Mutating a nanobody against a DUF5640 domain-containing protein

The starting design was a 112-residue nanobody, modelled against a DUF5640 domain-containing protein from Bacilli.

Target sequence: MSCFAFFTIFLLTACGASTQDNLQSQKWNVVATNGEAYTASFGQDTITFTFAGISMGFSYSIDGDVLTMERQDSDEGPISFNIEKNSDEYTFTAQTEDVKDQYGDLTLSEAK

Starting nanobody: EVQLVESGGGLVQAGGSLRLSCVASGIDSNLKFMAWYRQPPGNERDWVATIADDLTNAADSVKGRFTVSRDNAKNTLYLQMNSLEPEDTATYYCWDNHRRIWGQGTLVTVSS

Here is the predicted structure of the unmutated complex.
């Protein structure tokens, strides 16, 4: 049973480290195609979206160019986005119509 | 054009109650991400209460006394204000995060 941490380290080092490190390095302004706007902060394993006194926490992981996240206080299942970097912005494109209807596609720009 | 119209303000004695309404006019009101703010005379606009999807929160100064709710069939956001205090005197505004617009405001005056 002592090898799980070793195995997990191998799986994480190849694909998501530089993208996840960059997302974690700062706060982001988020604009969604559904019209909503938030700020986002990426922790080690949690994204916090903040709107007007409400913070919504999502557990997340990045595997290659796919972000998967799950709302911590809900029965909703995991939701996934394709990540694309465009210059100094990120675009998270919803993988399903349900995710797009509920969350939209997201554009992340640096929060100053 | 999309507009937010607040109503229900007025003069009320301390300890009394008021219910504010914010009616959204326009084609696509879903009222999922809405907030109430207030501006006391001579002061800046302060956050009061937020509804975001199925979550609500309120500022500490009004928690337990003010409740935000919505009725999507009527395109209306509500703020139920109980146990009113003179310090609650302000112009109250609703904010629609989806459209990023403010209402025109409704004045609440709480007398001692």
């Amino acid at each position: 049973m002592s090898c799980f941490a070793f195995f997990t380290i191998f799986l994480l080092t190849a694909c998501g480290a530089s993208t996840q490190d960059n997302l974690q390095s700062q706060k982001w302004n988020v604009v969604a195609t559904n019209g909503e706007a938030y700020t986002a902060s990426f922790g080690q394993d949690t994204i916090t979206f903040t709107f007007a006194g409400i913070s919504m926490g999502f557990s997340y992981s990045i595997d290659g160019d796919v972000l998967t996240m799950e709302r911590q206080d809900s029965d909703e299942g995991p939701i996934s986005f394709n990540i694309e970097k465009n210059s100094d912005e990120y675009t998270f494109t919803a993988q399903t119509e349900d995710v797009k209807d509920q969350y939209g596609d997201l554009t992340l720009s640096e929060a100053k | 054009e999309v507009q937010l119209v607040e109503s229900g303000g007025g003069l009320v004695q301390a300890g009394g109650s008021l219910r504010l309404s914010c009616v959204a006019s326009g084609i696509d009101s879903n009222l999922k991400f809405m907030a109430w703010y207030r501006q006391p005379p001579g002061n800046e606009r302060d956050w009061v209460a937020t509804i975001a999807d199925d979550l609500t929160n309120a500022a500490d100064s009004v928690k337990g006394r003010f409740t935000v709710s919505r009725d999507n069939a009527k395109n209306t956001l509500y703020l139920q204000m109980n146990s009113l205090e003179p310090e609650d005197t302000a112009t109250y505004y609703c904010w629609d995060n989806h459209r990023r617009i403010w209402g025109q405001g409704t004045l609440v005056t709480v007398s001692s």

All structures and binding outcomes here were computed rather than measured. Numbering runs sequentially along each chain, without an antibody scheme.

The nanobody's F33, W47, T50, L55 and W95 covered a largely nonpolar target surface around Y38, F51, I54 and M56. In CDR2, D53 and D54 formed salt bridges with target R71, and N57 hydrogen-bonded to the backbone of target G53. In CDR3, N97 and H98 hydrogen-bonded along target residues N34 to A37. Mutations below are all in the nanobody, and each variant was compared with the parent sequence, meaning the best design up to that point.

1. I51P with T56A was predicted to weaken binding. These CDR2 residues had only grazed target F51 and I54, respectively, yet the variant could not be placed reliably. Proline may have distorted the backbone, though its effect was not isolated.

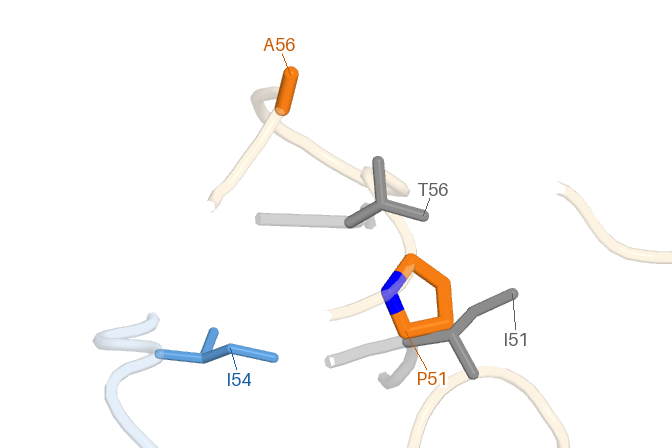
I51P and T56A near target I54, with old side chains gray, new ones orange and target residues blue. In every panel, a dashed line is a polar contact in that particular model; a bond that most other predictions lack is treated as absent in the text.

2. F33N with L55E left predicted binding about the same, and the parent sequence stayed. In CDR1, asparagine gave up the ring's contacts with target Y38 and M56 but hydrogen-bonded to target E36, as did the nanobody's H98. E55 still touched target I54, while the D54 salt bridge disappeared. Gains and losses may have cancelled.

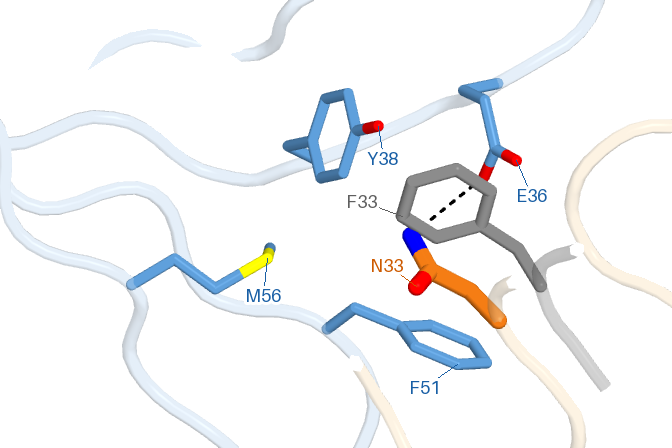
F33N with target E36, Y38, F51 and M56.

3. N57Y underperformed in silico. The asparagine had hydrogen-bonded to the backbone of target G53 and rested against target I54. Tyrosine gave no dependable pose, suggesting that a bulky ring could not stand in for the small amide.

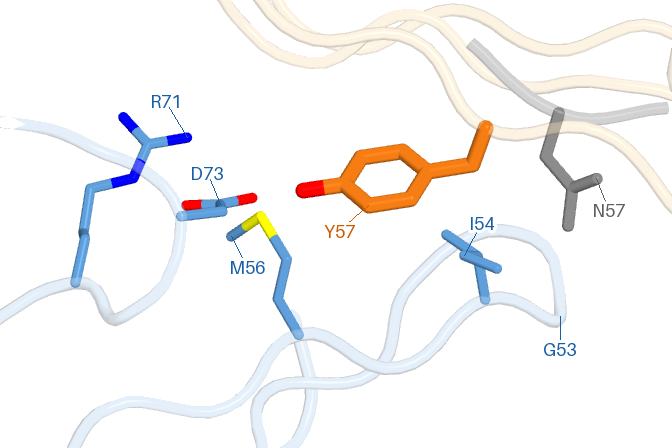
N57Y with target G53, I54 and M56.

4. With R100K, predicted binding was weaker. This CDR3 arginine had only brushed target V31, G35 and A37, and lysine kept its charge, so the contacts do not explain why the pose became uncertain.

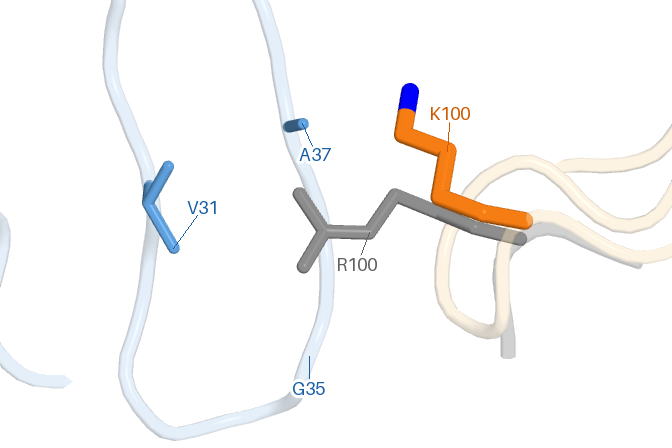
R100K overlaid on the parent pose, beside target V31, G35 and A37.

5. D53I was predicted to strengthen binding and entered the parent sequence. It traded a salt bridge with target R71 for nonpolar contact with target M56. With neighboring D54 still pairing with that arginine, position 53 was probably more useful covering the methionine.

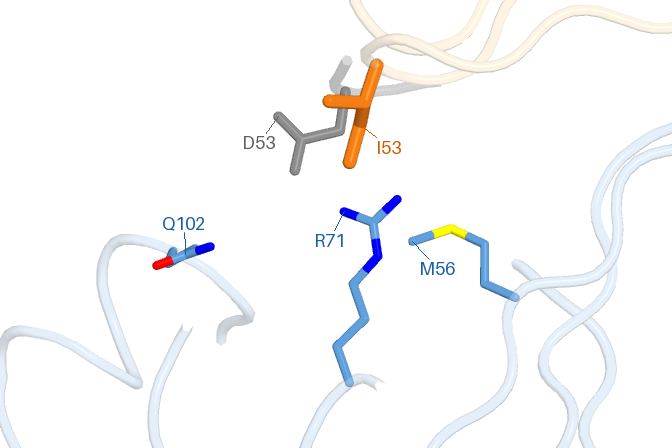
D53I with target M56, R71 and Q102.

6. D28N with F33G outperformed the parent sequence in silico, and both were carried forward. Position 28 had no lasting target contact before or after. Glycine lost the ring's contacts, but its backbone hydrogen-bonded to target E36. The nanobody's K32 now met target G35 and E36, and its A35 reached target F51, although N97 and H98 each lost a hydrogen bond. Removing the ring may have let CDR1 settle closer, but neither mutation was tested alone.

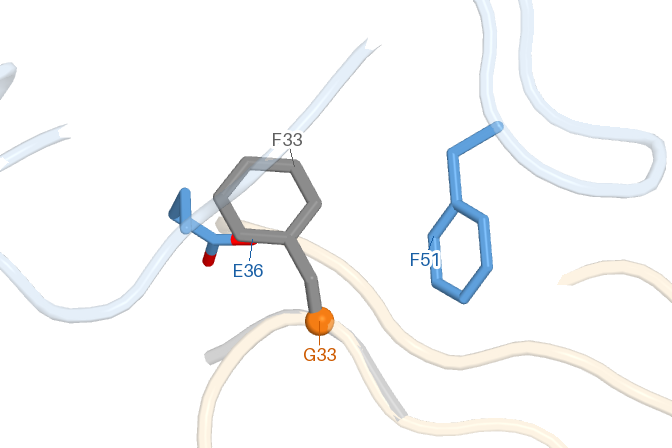
F33G with target E36 and F51, the old binder overlaid on the new pose.

7. A52V with N97D was predicted to be very harmful. The alanine had lain at the fringe of target E36 and F51, while N97 had touched target F51 and hydrogen-bonded to the backbone of target A37. No reliable pose emerged. Aspartate lacks the amide's hydrogen-bond donor, and valine may have added crowding.

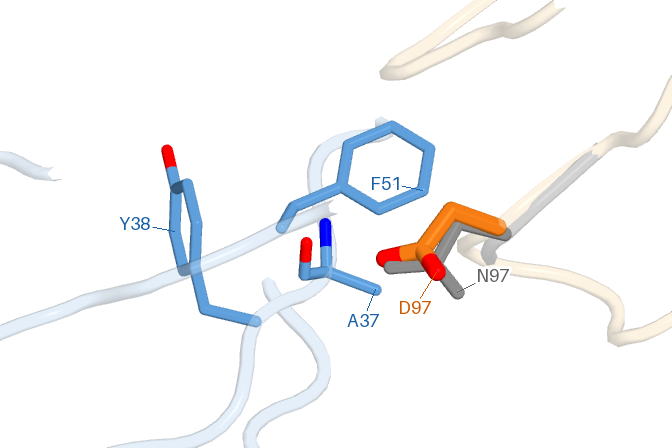
N97D overlaid on the parent pose, beside target A37, Y38 and F51.

8. The N30F variant was predicted to bind more weakly. This CDR1 position went from no stable contact to lying against target G35, and framework R70 gained a salt bridge with target E36. However, H98 lost its hydrogen bond to the E36 backbone, which may have outweighed the additions.

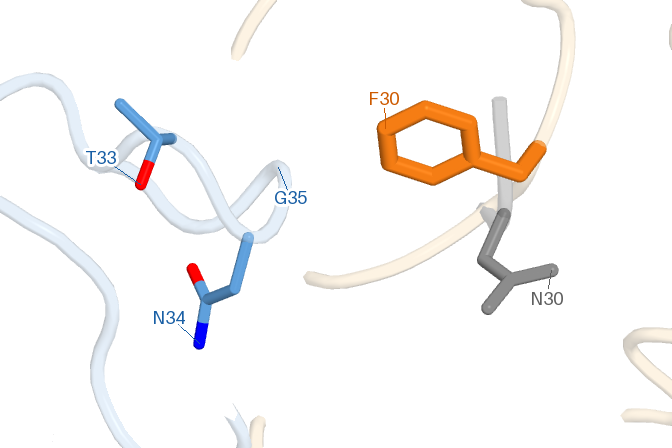
N30F with target T33, N34 and G35.

9. For D54W with N97W, predicted binding was much weaker. The pair removed both the salt bridge to target R71 and the amide that bonded to the backbone of target A37. The model found no convincing placement, perhaps because large rings suited these polar sites poorly.

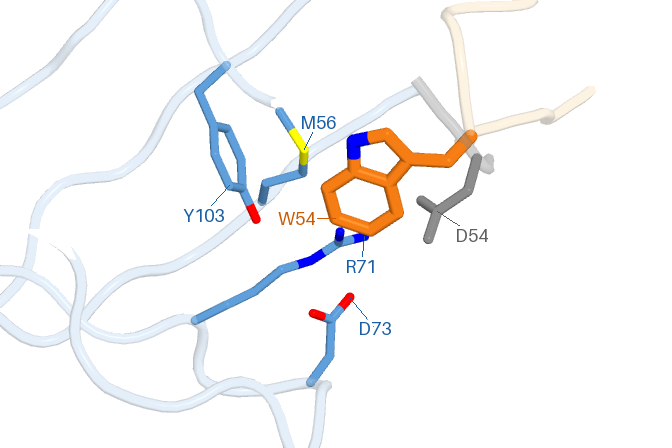
D54W overlaid on the parent pose, beside target M56, R71 and D73.

10. T50F with H98Y underperformed badly in silico. T50 had nestled against target F51, A52 and I54, hydrogen-bonding to the A52 backbone, and H98 had bonded to the backbone of target E36. The variant had no trustworthy pose. Phenylalanine lacks threonine's hydroxyl and needs more room, though either mutation could have been responsible.

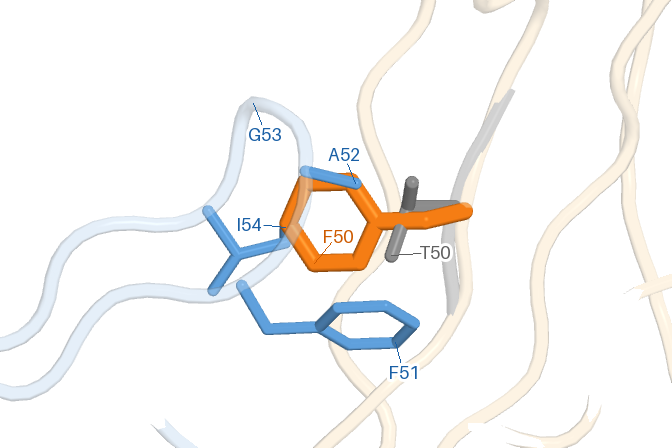
T50F overlaid on the parent pose, beside target F51, A52, G53 and I54.

11. L55E with H98Y was predicted to weaken binding. Leucine had covered target I54 and M56. Glutamate instead paired with target R71, which D54 lost, and came near the like charge of target D73. Tyrosine touched target V31, G35 and A37 but dropped histidine's backbone hydrogen bond. The new contacts apparently did not repay those lost.

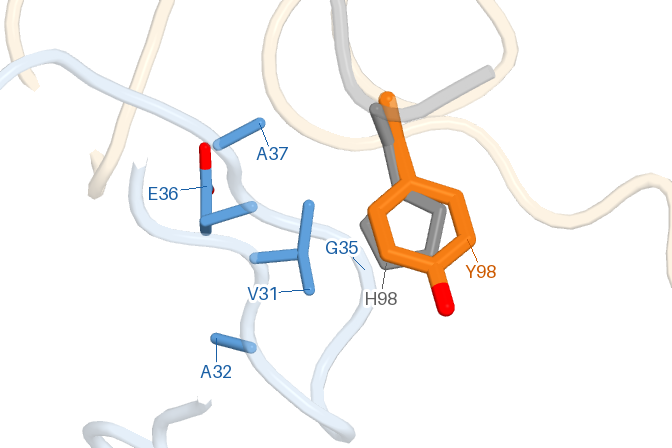
H98Y with target V31, G35, E36 and A37.

12. N57D made predicted binding far weaker, with no credible pose. Aspartate is about the size of asparagine but normally cannot donate a hydrogen bond. Together with N57Y, this suggested that the backbone of target G53 favored a compact, neutral donor.

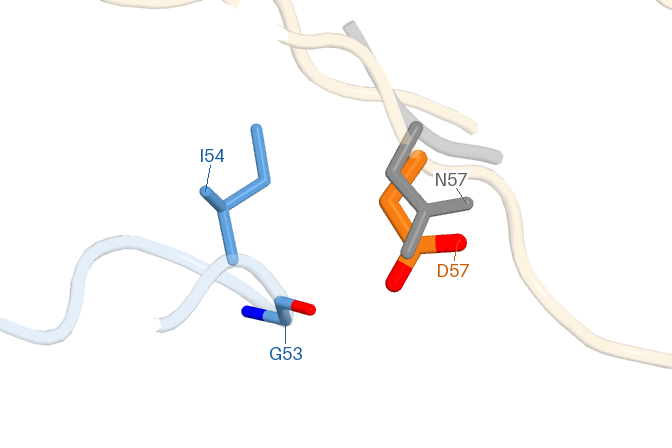
N57D with target G53 and I54.

13. The variant carrying N57S and N97S was predicted to bind far more weakly. Both asparagines had hydrogen-bonded to the target backbone, at G53 and A37 respectively, and the pose was unresolved without them. Serine can donate hydrogen bonds but may have been too short at one or both sites.

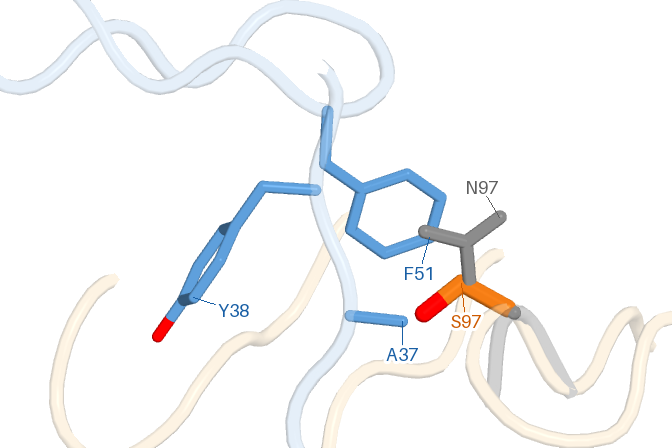
N97S overlaid on the parent pose, beside target A37, Y38 and F51.

14. K32E with L55D was predicted to be strongly harmful. Lysine had lain along target G35 and E36, and leucine against target I54 and M56. The variant could not be positioned with confidence, plausibly because it put acids beside a glutamate and a nonpolar patch.

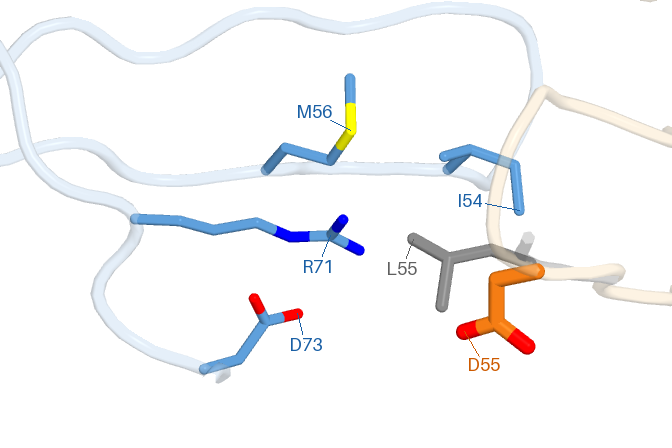
L55D overlaid on the parent pose, beside target I54, M56, R71 and D73.

15. K32R with M34A was predicted to strengthen binding greatly, and both joined the parent sequence. Arginine kept lysine's contacts, reached target N34 and formed a salt bridge with target E36. The nanobody's position 34 only skimmed target F51 either way. G33 gained a backbone-to-backbone hydrogen bond with target G35, while H98 lost its bond to the E36 backbone. Arginine's broad, charged tip offers a plausible explanation, but the smaller alanine may also have helped CDR1 settle.

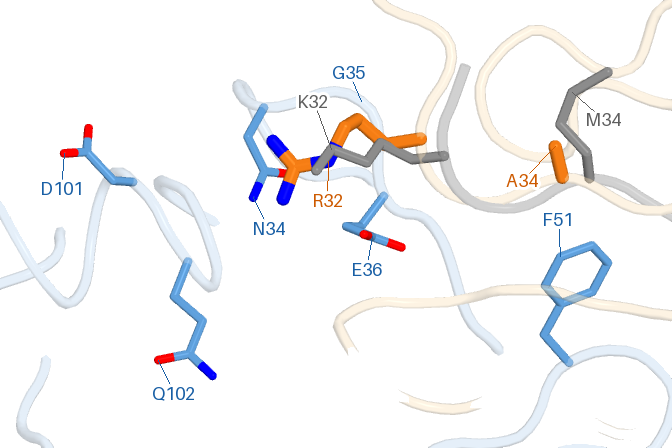
K32R and M34A with target N34, G35, E36 and F51.

16. With A52R and L55R, predicted binding was much weaker. The alanine had sat at the edge of target E36, Y38 and F51, and the leucine against target I54 and M56. No firm pose was found. Long, charged side chains probably fitted this mostly nonpolar surface poorly.

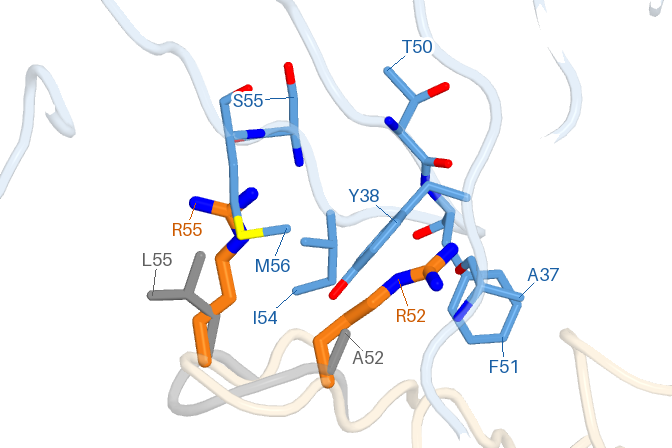
A52R and L55R overlaid on the parent pose, beside target Y38, F51, I54 and M56.

17. N97S with H98Y underperformed by a wide margin in silico. N97 had been bonded to the backbone of target A37, and H98, by this stage, to that of target A32. The pose became uncertain, possibly through loss of these anchors, though neither mutation was ever tested alone.

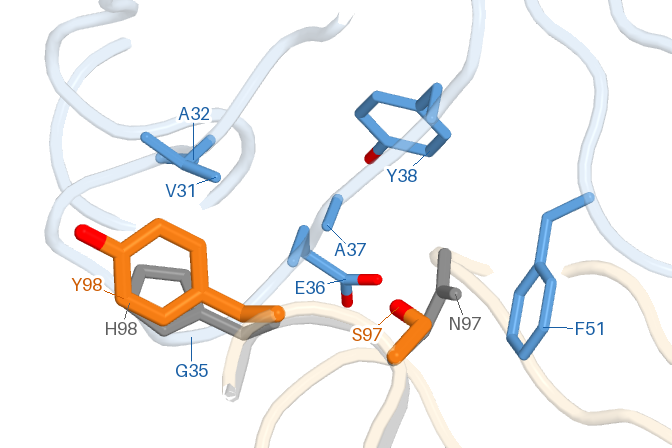
N97S and H98Y overlaid on the parent pose, beside target V31, A32, A37 and F51.

18. R32H with D54L was predicted to weaken binding sharply. The salt bridges from these positions to target E36 and R71 both vanished, and the nanobody shifted. Histidine hydrogen-bonded to the backbone of target N34, and leucine lodged among target Y38, F49, Y103 and L106, but G33 lost its bond to target G35. The new nonpolar contacts seemingly could not replace the charge pairs.

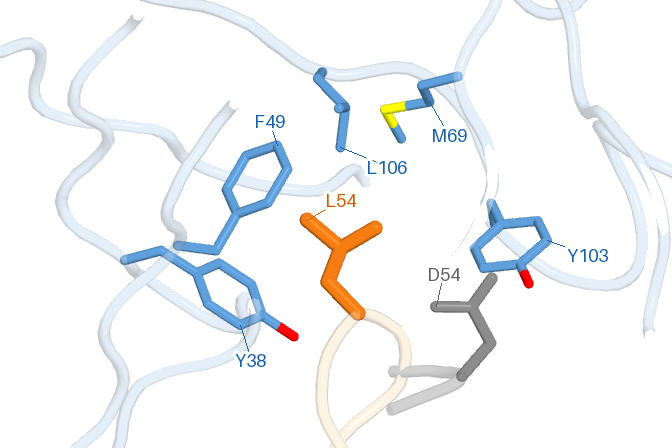
D54L with target Y38, F49, Y103 and L106, the old binder overlaid on the new pose.

The best design overall was variant 15, carrying D28N, K32R, F33G, M34A and D53I. It had a confidently modelled interface and was predicted to bind far more tightly than the start.

Final nanobody: EVQLVESGGGLVQAGGSLRLSCVASGINSNLRGAAWYRQPPGNERDWVATIAIDLTNAADSVKGRFTVSRDNAKNTLYLQMNSLEPEDTATYYCWDNHRRIWGQGTLVTVSS

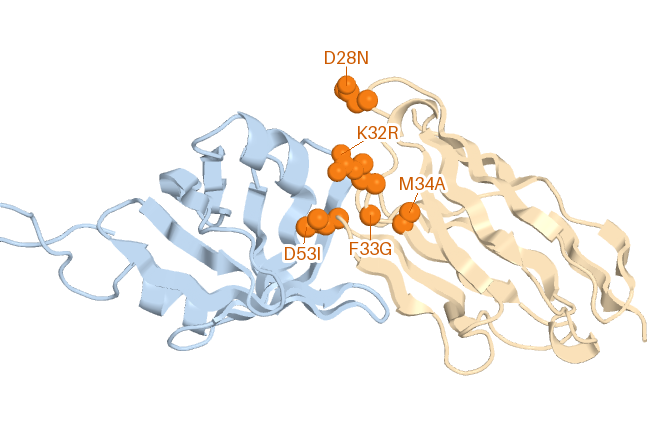
The final complex, with the target pale blue, the nanobody pale orange and side chains differing from the start as orange spheres.

For this target, the predictions favored a close approach to target N34, G35 and E36, with arginine at nanobody position 32 and glycine at 33. Framework R70 also paired with E36. The target's nonpolar surface at Y38, F51, I54 and M56 suited the nanobody's A35, T50, I53, L55 and W95, while target R71 suited an acid at 54. The target backbone was held by compact hydrogen-bonding side chains: T50 at target A52, N57 at G53, N97 at A37 and H98 at A32.

The clearest things to avoid were tyrosine or aspartate at 57, phenylalanine at 30 and lysine at 100. With less certainty, since these mutations came in pairs, the predictions disfavored replacing N97, enlarging T50, A52 or H98, removing the charges at 32 and 54, and putting a charge at 55 once I53 and G33 were in place.